# Shaping a nanobody against holo-[acyl-carrier-protein] synthase

The target is holo-[acyl-carrier-protein] synthase from Spiroplasma, or possibly one domain of it: MSKIGIDIVQIDRIKLEEKYVAQILHPDEYQFFEALTLVEAKKQFLAGRWAAKEAIFKVIDLNIAPKSISIGYKDNKPVVLTDNLSHIEISISHEKDYAVSVALNLVN

The starting binder is a 122-residue nanobody, numbered sequentially along its chain rather than by an antibody scheme: QVQLVESGGGLVQPGGSLRLSCAASGFTFSDYHMTWVRQAPGKGPEWIADISSDGSRYRDDSTKGRFTISRDNAKNTLYLQMTSLKPEDTALYYCTAIKPIEGNYDYFKFYRGPGTQVTVSS

Co-folded model of the target and the binder:
């Protein structure tokens, strides 16, 4: 029942056209994306969100879109806010060219 | 200790106007990207407008010219001017304050106020 997932995303694959951004971001996440001014910061953020949501998909049985998952903050750290997924722990890290995320689903 | 306190909500008839305020304390207001978000009963949150930390420009909101965001950095206050209000504008309106953590763009300082209720009804 307990599962771990990991995913890595190459940052230069990120497209900033709205139709692609809208496939990744939950409506509540736009406020963080819009707080970034540099193109590279925007790409790093989106790559991190993509990696996190792909890692989450590896530890859940639901077939949902990335934009259905809301990641917010608690104590300045990213947390999953989606109601039935809020028990999933995540961590996100970047290197220059890549974002990586781990998701941990510890039931009980 | 960070505080965001919204005010100016209330009951208003269709076609009316309201000016919402968000008073901030406990952080350097001019450093923060500010937003207005609303949430109607039974619906998800809806981002309305934002204004950048430099204060010079803001993005168009989803209400297309009926709502105008502004800030006064000298008073540590964010505003939302709402006009031509409609029943579908009924929601809890709250402000957020957002600052990216330099070098770590998945991490943000993030604060949210408790909100002010706007009710548009005949």
């Amino acid at each position: 029942m307990s599962k771990i997932g990991i995913d890595i995303v190459q940052i230069d694959r990120i497209k900033l056209e709205e139709k692609y951004v809208a496939q990744i971001l939950h409506p509540d996440e736009y406020q963080f994306f819009e707080a970034l001014t540099l193109v590279e910061a925007k790409k790093q953020f989106l790559a991190g969100r993509w990696a996190a949501k792909e890692a989450i998909f590896k530890v859940i049985d639901l077939n949902i879109a990335p934009k259905s998952i809301s990641i917010g903050y608690k104590d300045n750290k990213p947390v999953v806010l989606t109601d039935n997924l809020s028990h999933i722990e995540i961590s996100i890290s970047h290197e220059k060219d890549y974002a990586v995320s781990v998701a941990l689903n510890l039931v009980n | 200790q960070v505080q965001l306190v919204e005010s100016g909500g209330g009951l208003v008839q269709p076609g009316g106007s309201l000016r919402l305020s968000c008073a901030a304390s406990g952080f350097t207001f001019s450093d923060y990207h500010m937003t207005w978000v609303r949430q109607a009963p039974g619906k998800g949150p809806e981002w309305i407008a934002d204004i950048s930390s430099d204060g010079s420009r803001y993005r168009d909101d989803s209400t297309k010219g009926r709502f105008t965001i502004s800030r006064d950095n000298a008073k540590n206050t964010l505003y939302l001017q709402m006009t031509s209000l409609k029943p579908e504008d009924t929601a809890l309106y709250y402000c957020t304050a957002i600052k990216p953590i330099e070098g770590n763009y998945d991490y943000f300082k993030f604060y949210r106020g408790p909100g002010t209720q706007v009710t548009v009804s005949s």

One side of the target site is largely helical and presents Gln31, Phe32, Glu34, Ala35 and Phe45, with Leu36 in an adjoining loop. The other side is built from strands carrying Tyr73, Lys77, Pro78, Ile92 and His94, with Asn76 in a loop. The nanobody's first two binding loops, CDR1 and CDR2, face the helical side, while CDR3 spans both.

All structures and effects described here are computed predictions, plausible but untested by experiment.

## The middle of CDR3

Tyrosine 105 to isoleucine: predicted binding improves over the starting design. The tyrosine rests against target Leu36 and Ala41. Isoleucine keeps Leu36 and trades Ala41 for Gln44, Phe45 and His94, suggesting that a compact, branched side chain settles better here. Binder Tyr107 and the backbone of Phe108 also engage target Asn76, although binder Asp106 loses its backbone hydrogen bond to target Tyr73. This design becomes the running best.

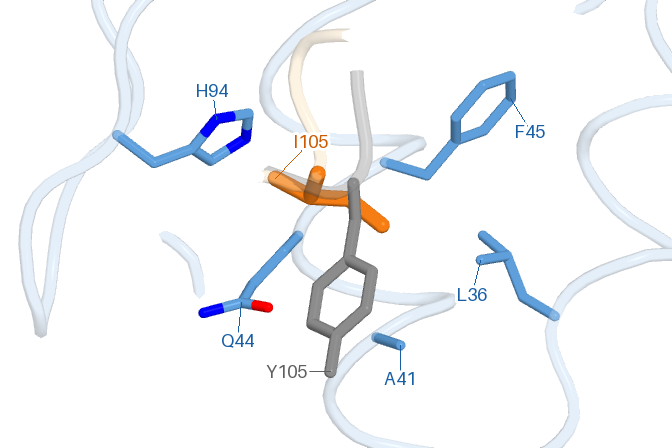
Tyrosine 105 to isoleucine, with the old side chain gray, the new one orange, and target Leu36, Ala41, Gln44, Phe45 and His94 blue. These views use one predicted model apiece and draw its polar contacts as dashes; a bond that most other predictions lack is treated as absent in the text.

Isoleucine 101 to leucine — predicted call: no real difference. Isoleucine lies against target Asn76, which leucine only grazes. Elsewhere, binder Thr35 meets target Gln31, and binder Arg57 hydrogen-bonds to the backbone of target Glu34. These small shifts may cancel out, and Ile101 stays.

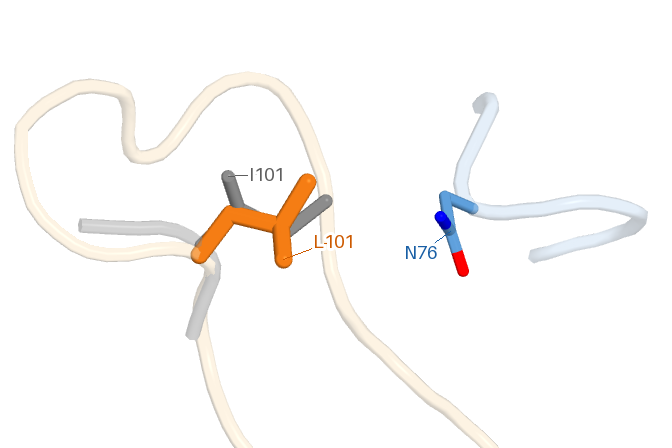
Isoleucine 101 to leucine, beside target Asn76.

## CDR2 opposite target Glu34

With aspartate 50 changed to asparagine, the nanobody is expected to bind much as before. Aspartate places a negative charge near the likewise negative target Glu34. Asparagine removes that charge but makes little contact, while binder Thr35 gains packing and a hydrogen bond with target Gln31. Relieving the repulsion seems insufficient by itself, and the mutation is not kept.

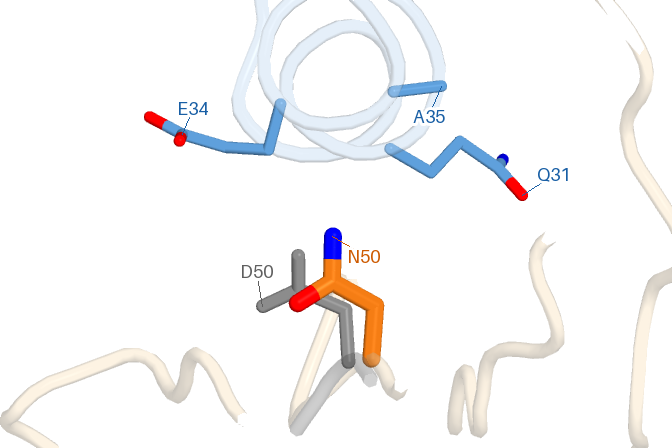
Aspartate 50 to asparagine, facing target Gln31, Glu34 and Ala35.

## CDR3 along the target strands

Phenylalanine 108 to asparagine, with lysine 109 to histidine: predicted binding deteriorates sharply versus the running best. Phe108 nestles among target Phe32, Leu36, Phe45 and Tyr73, whereas Lys109 hardly reaches target Asn76. The variant cannot be placed reliably on the target, so its contacts are unknown. Putting a small polar amide into that hydrophobic cluster is a likely cause, but the two effects cannot be separated. Both mutations are dropped.

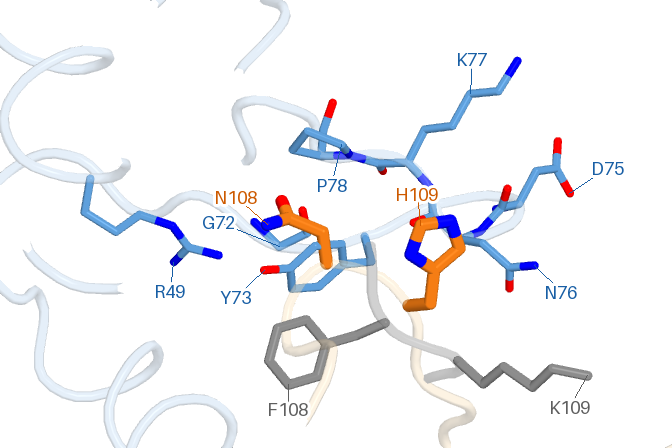
Phenylalanine 108 to asparagine and lysine 109 to histidine, laid onto the earlier design's pose near target Tyr73, Asn76, Lys77 and Pro78.

Tyrosine 107 to arginine — predicted call: worse. The tyrosine ring covers target Asn76, Lys77 and Pro78, but arginine retains only Asn76. Binder Ile105 also leaves target Leu36, and binder Phe108 loses its backbone bond to target Asn76. A positive charge near Lys77 may compound the lost packing. Tyr107 remains.

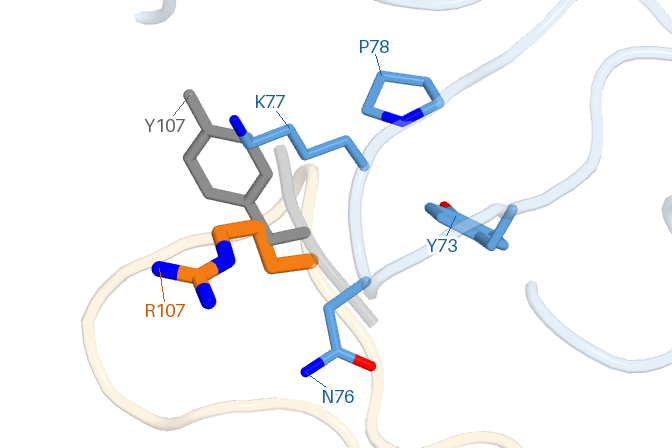
Tyrosine 107 to arginine, with target Tyr73, Asn76, Lys77 and Pro78.

After the mutation of aspartate 106 to asparagine, the modelled nanobody binds more loosely. Aspartate touches target Ile92 and hydrogen-bonds to His94. Asparagine keeps Ile92 and adds packing with target Phe45 and hydrogen bonds to Arg49 and Tyr73, but gives up His94. Binder Tyr107 and Phe108 also lose their hold on target Asn76. The new contacts apparently fail to repay these losses, and the design is set aside.

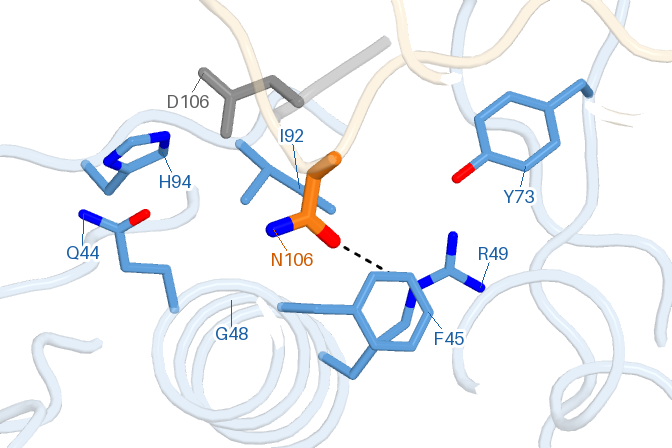
Aspartate 106 to asparagine, among target Phe45, Arg49, Tyr73, Ile92 and His94.

Tyrosine 58 to isoleucine, with aspartate 106 to glutamine: computed binding improves over the running best. Position 58, in CDR2, has no lasting target contact in either form. Glutamine preserves the contacts with target Ile92 and His94, adds packing against His94, and hydrogen-bonds to the backbone of Gln44, while its own backbone bonds to Tyr73. The same Asn76 contacts are lost as with asparagine, and binder Asp50 no longer sits close to the charge of target Glu34.

Glutamine is one carbon longer than asparagine, which may let it bridge Gln44 and His94, although a contribution from Ile58 cannot be excluded. Both mutations join the running best.

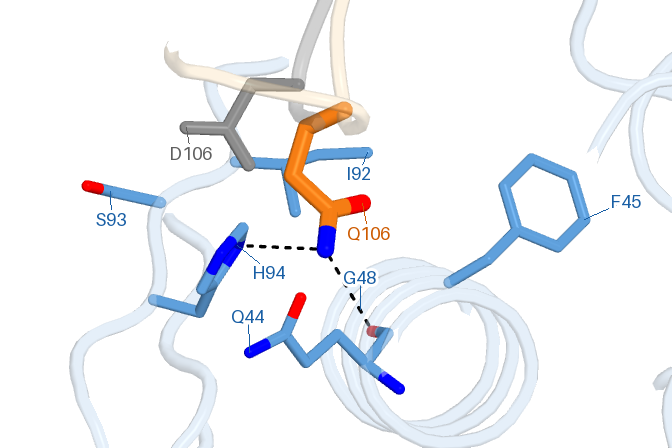
Aspartate 106 to glutamine, among target Gln44, Phe45, Gly48, Ile92 and His94.

Glutamine 106 to serine, with tyrosine 107 to asparagine — predicted call: far worse. Serine still hydrogen-bonds to target His94, but loses the packing against it and the bond to Gln44. Asparagine touches target Asn76 in place of Lys77 and Pro78, and binder Phe110 slips off target Gln31. Shrinking two neighbours together probably removes too much contact, and neither mutation is kept.

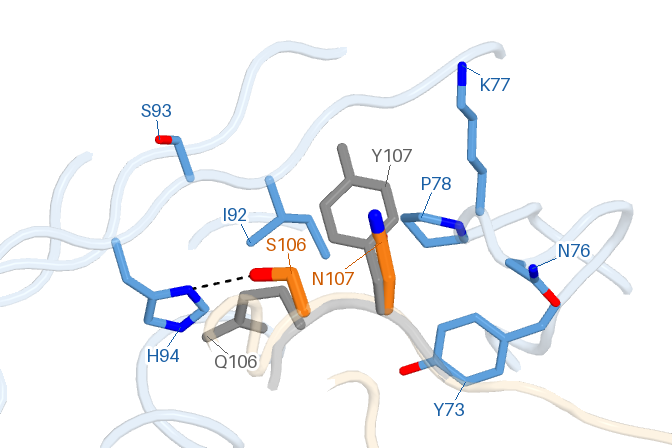
Glutamine 106 to serine and tyrosine 107 to asparagine, with target Asn76, Lys77, Pro78, Ile92 and His94.

## CDR2 along the target helix

Once aspartate 50 is changed to leucine, the nanobody is predicted to bind more tightly. Aspartate by now only brushes target Glu34, whereas leucine sits against Ala35. Binder Thr35 gains packing and a hydrogen bond with target Gln31, and framework Pro45 reaches target His26. Asparagine also removes the charge and recruits Thr35, without benefit in the earlier design, so nonpolar packing is the likelier explanation. Leu50 is carried forward.

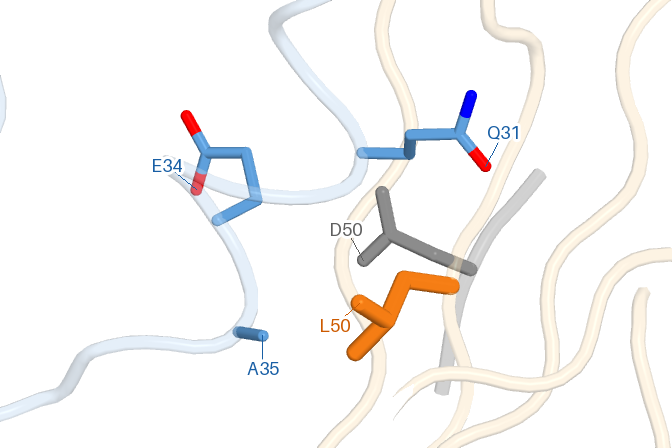
Aspartate 50 to leucine, facing target Gln31, Glu34 and Ala35.

## The aromatic pair in CDR3

Tyrosine 107 to phenylalanine: predicted binding holds steady versus the running best. The ring still covers target Lys77 and Pro78 and now touches Asn76. Binder Phe108 regains its backbone bond to target Asn76 as binder Gln106 loses its own to target Tyr73. The hydroxyl appears dispensable, but removing it brings no clear gain, so Tyr107 stays.

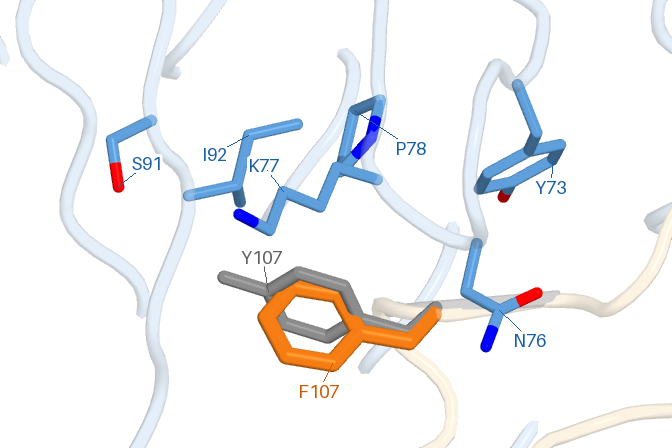
Tyrosine 107 to phenylalanine, near target Tyr73, Asn76, Lys77 and Pro78.

Phenylalanine 108 to leucine — predicted call: worse. Leucine holds target Phe32 and Tyr73 and makes a backbone bond to Asn76, but no longer reaches Leu36 or Phe45. Other contacts lapse too, including that of binder Ile98 with target Ala35. This cluster seems to need the ring's breadth as well as its hydrophobicity. Phe108 is retained.

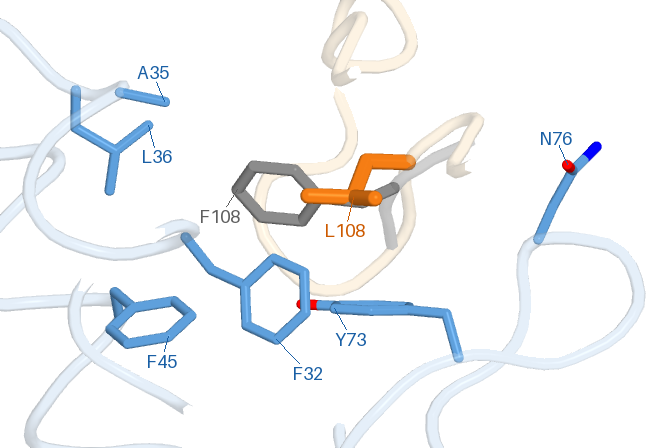
Phenylalanine 108 to leucine, among target Phe32, Leu36, Phe45, Tyr73 and Asn76.

## CDR2 around target Glu34 and Ala35

With leucine 50 changed to phenylalanine and arginine 59 to lysine, the nanobody is expected to bind more loosely. Phenylalanine keeps target Ala35 and adds Glu34. Lysine still touches Glu34 but, despite its positive charge, does not reproduce arginine's salt bridge. That loss is a plausible cause, though the bulkier ring may share the blame. Neither mutation is kept.

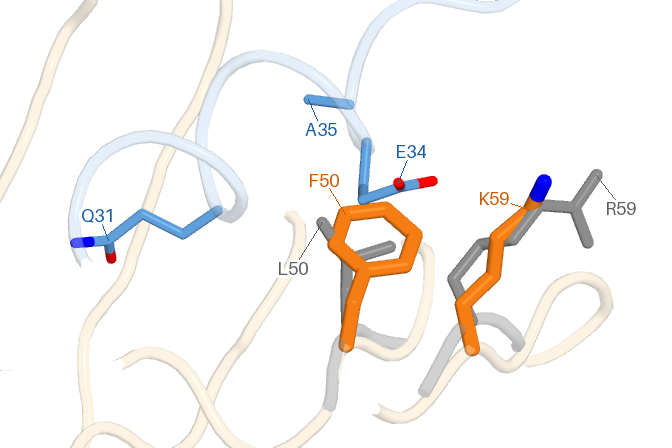
Leucine 50 to phenylalanine and arginine 59 to lysine, opposite target Gln31, Glu34 and Ala35.

## The flanks of CDR3 and their neighbours

Lysine 109 to threonine: modelled binding stays level with the running best. Threonine turns a glancing contact with target Asn76 into a hydrogen bond. Such a bond may gain little when it merely replaces bonds to water. Lys109 remains.

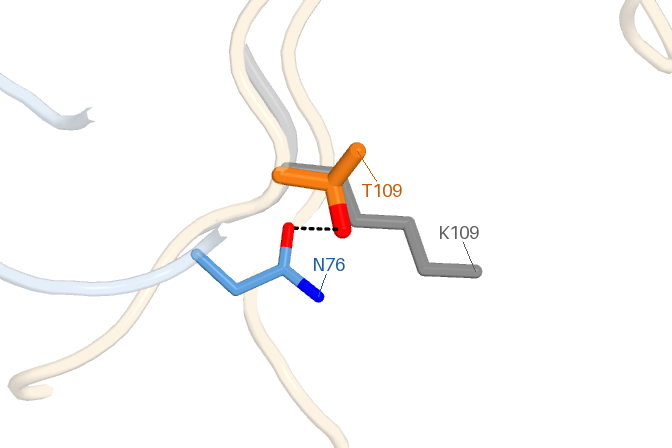
Lysine 109 to threonine, beside target Asn76.

Phenylalanine 110 to tyrosine — predicted call: about the same. Both rings lie against target Gln31, Phe32 and Tyr73. Tyrosine adds a hydrogen bond to Gln31, perhaps offset by binder Ile98 leaving target Ala35. The running best keeps Phe110.

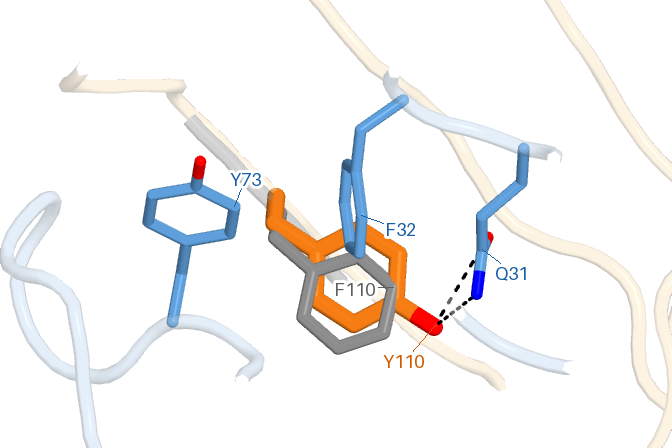
Phenylalanine 110 to tyrosine, with target Gln31, Phe32 and Tyr73.

After the mutations isoleucine 98 to valine and tyrosine 107 to threonine, the nanobody is predicted to bind much as before. Valine keeps target Phe32 but loses Gln31 and Ala35, and threonine exchanges target Lys77 and Pro78 for Asn76. Hydrogen bonds to target Gln31 and Tyr73 also lapse, while binder Val37 and Gln106 pick up target Gln31 and Ser93, respectively. The contacts do not readily explain why so much loss is tolerated. The running best is unchanged.

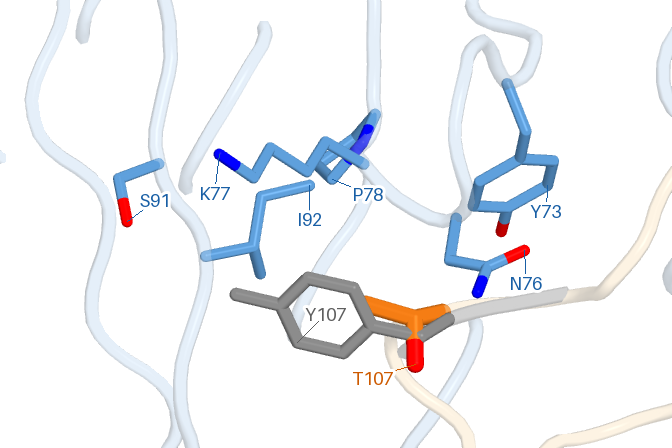
Tyrosine 107 to threonine, near target Tyr73, Asn76, Lys77 and Pro78.

Leucine 50 to glycine, with phenylalanine 110 to leucine: predicted binding deteriorates versus the running best. Glycine has no side chain to offer target Ala35, and Leu110 keeps target Phe32 but loses Gln31 and Tyr73. Framework Pro45 also leaves target His26 and Asp28. New contacts, including a salt bridge from binder Arg59 to target Glu18, apparently do not compensate. Either mutation could be responsible, and both are dropped.

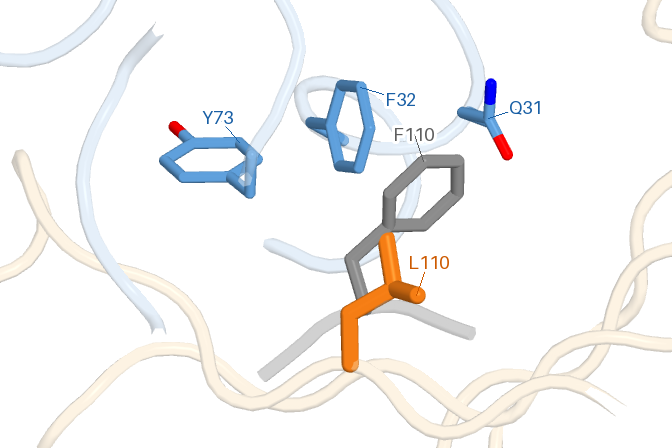
Phenylalanine 110 to leucine, with target Gln31, Phe32 and Tyr73.

## The whole interface

The best design overall combines aspartate 50 to leucine, tyrosine 58 to isoleucine, tyrosine 105 to isoleucine and aspartate 106 to glutamine. Its interface is modelled with confidence, and its predicted binding is far better than that of the start.

Its sequence is: QVQLVESGGGLVQPGGSLRLSCAASGFTFSDYHMTWVRQAPGKGPEWIALISSDGSRIRDDSTKGRFTISRDNAKNTLYLQMTSLKPEDTALYYCTAIKPIEGNIQYFKFYRGPGTQVTVSS

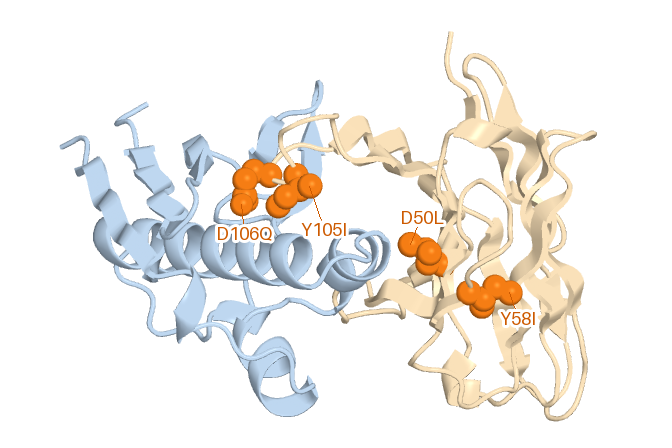
The final complex, with the target pale blue, the binder pale orange and the side chains that differ from the start shown as orange spheres.

The predictions favor a CDR3 built around a broad hydrophobic ring at position 108, set among target Phe32, Leu36, Phe45 and Tyr73. Beside it they favor a branched aliphatic residue at 105 and a glutamine at 106 that reaches both target Gln44 and His94, though glutamine's benefit is seen only together with Ile58. Tyrosine and phenylalanine serve about equally at 107 and 110, and threonine is tolerated at 107 alongside Val98.

In CDR2, they favor leucine at 50 against target Ala35, and probably arginine at 59 for its salt bridge to target Glu34. Extra hydrogen bonds from binder positions 109 and 110 bring no clear predicted gain.

The mutations to avoid, on these predictions, are asparagine at 106, arginine at 107 and a smaller side chain at 108, along with shrinking 106 and 107, or 50 and 110, at the same time.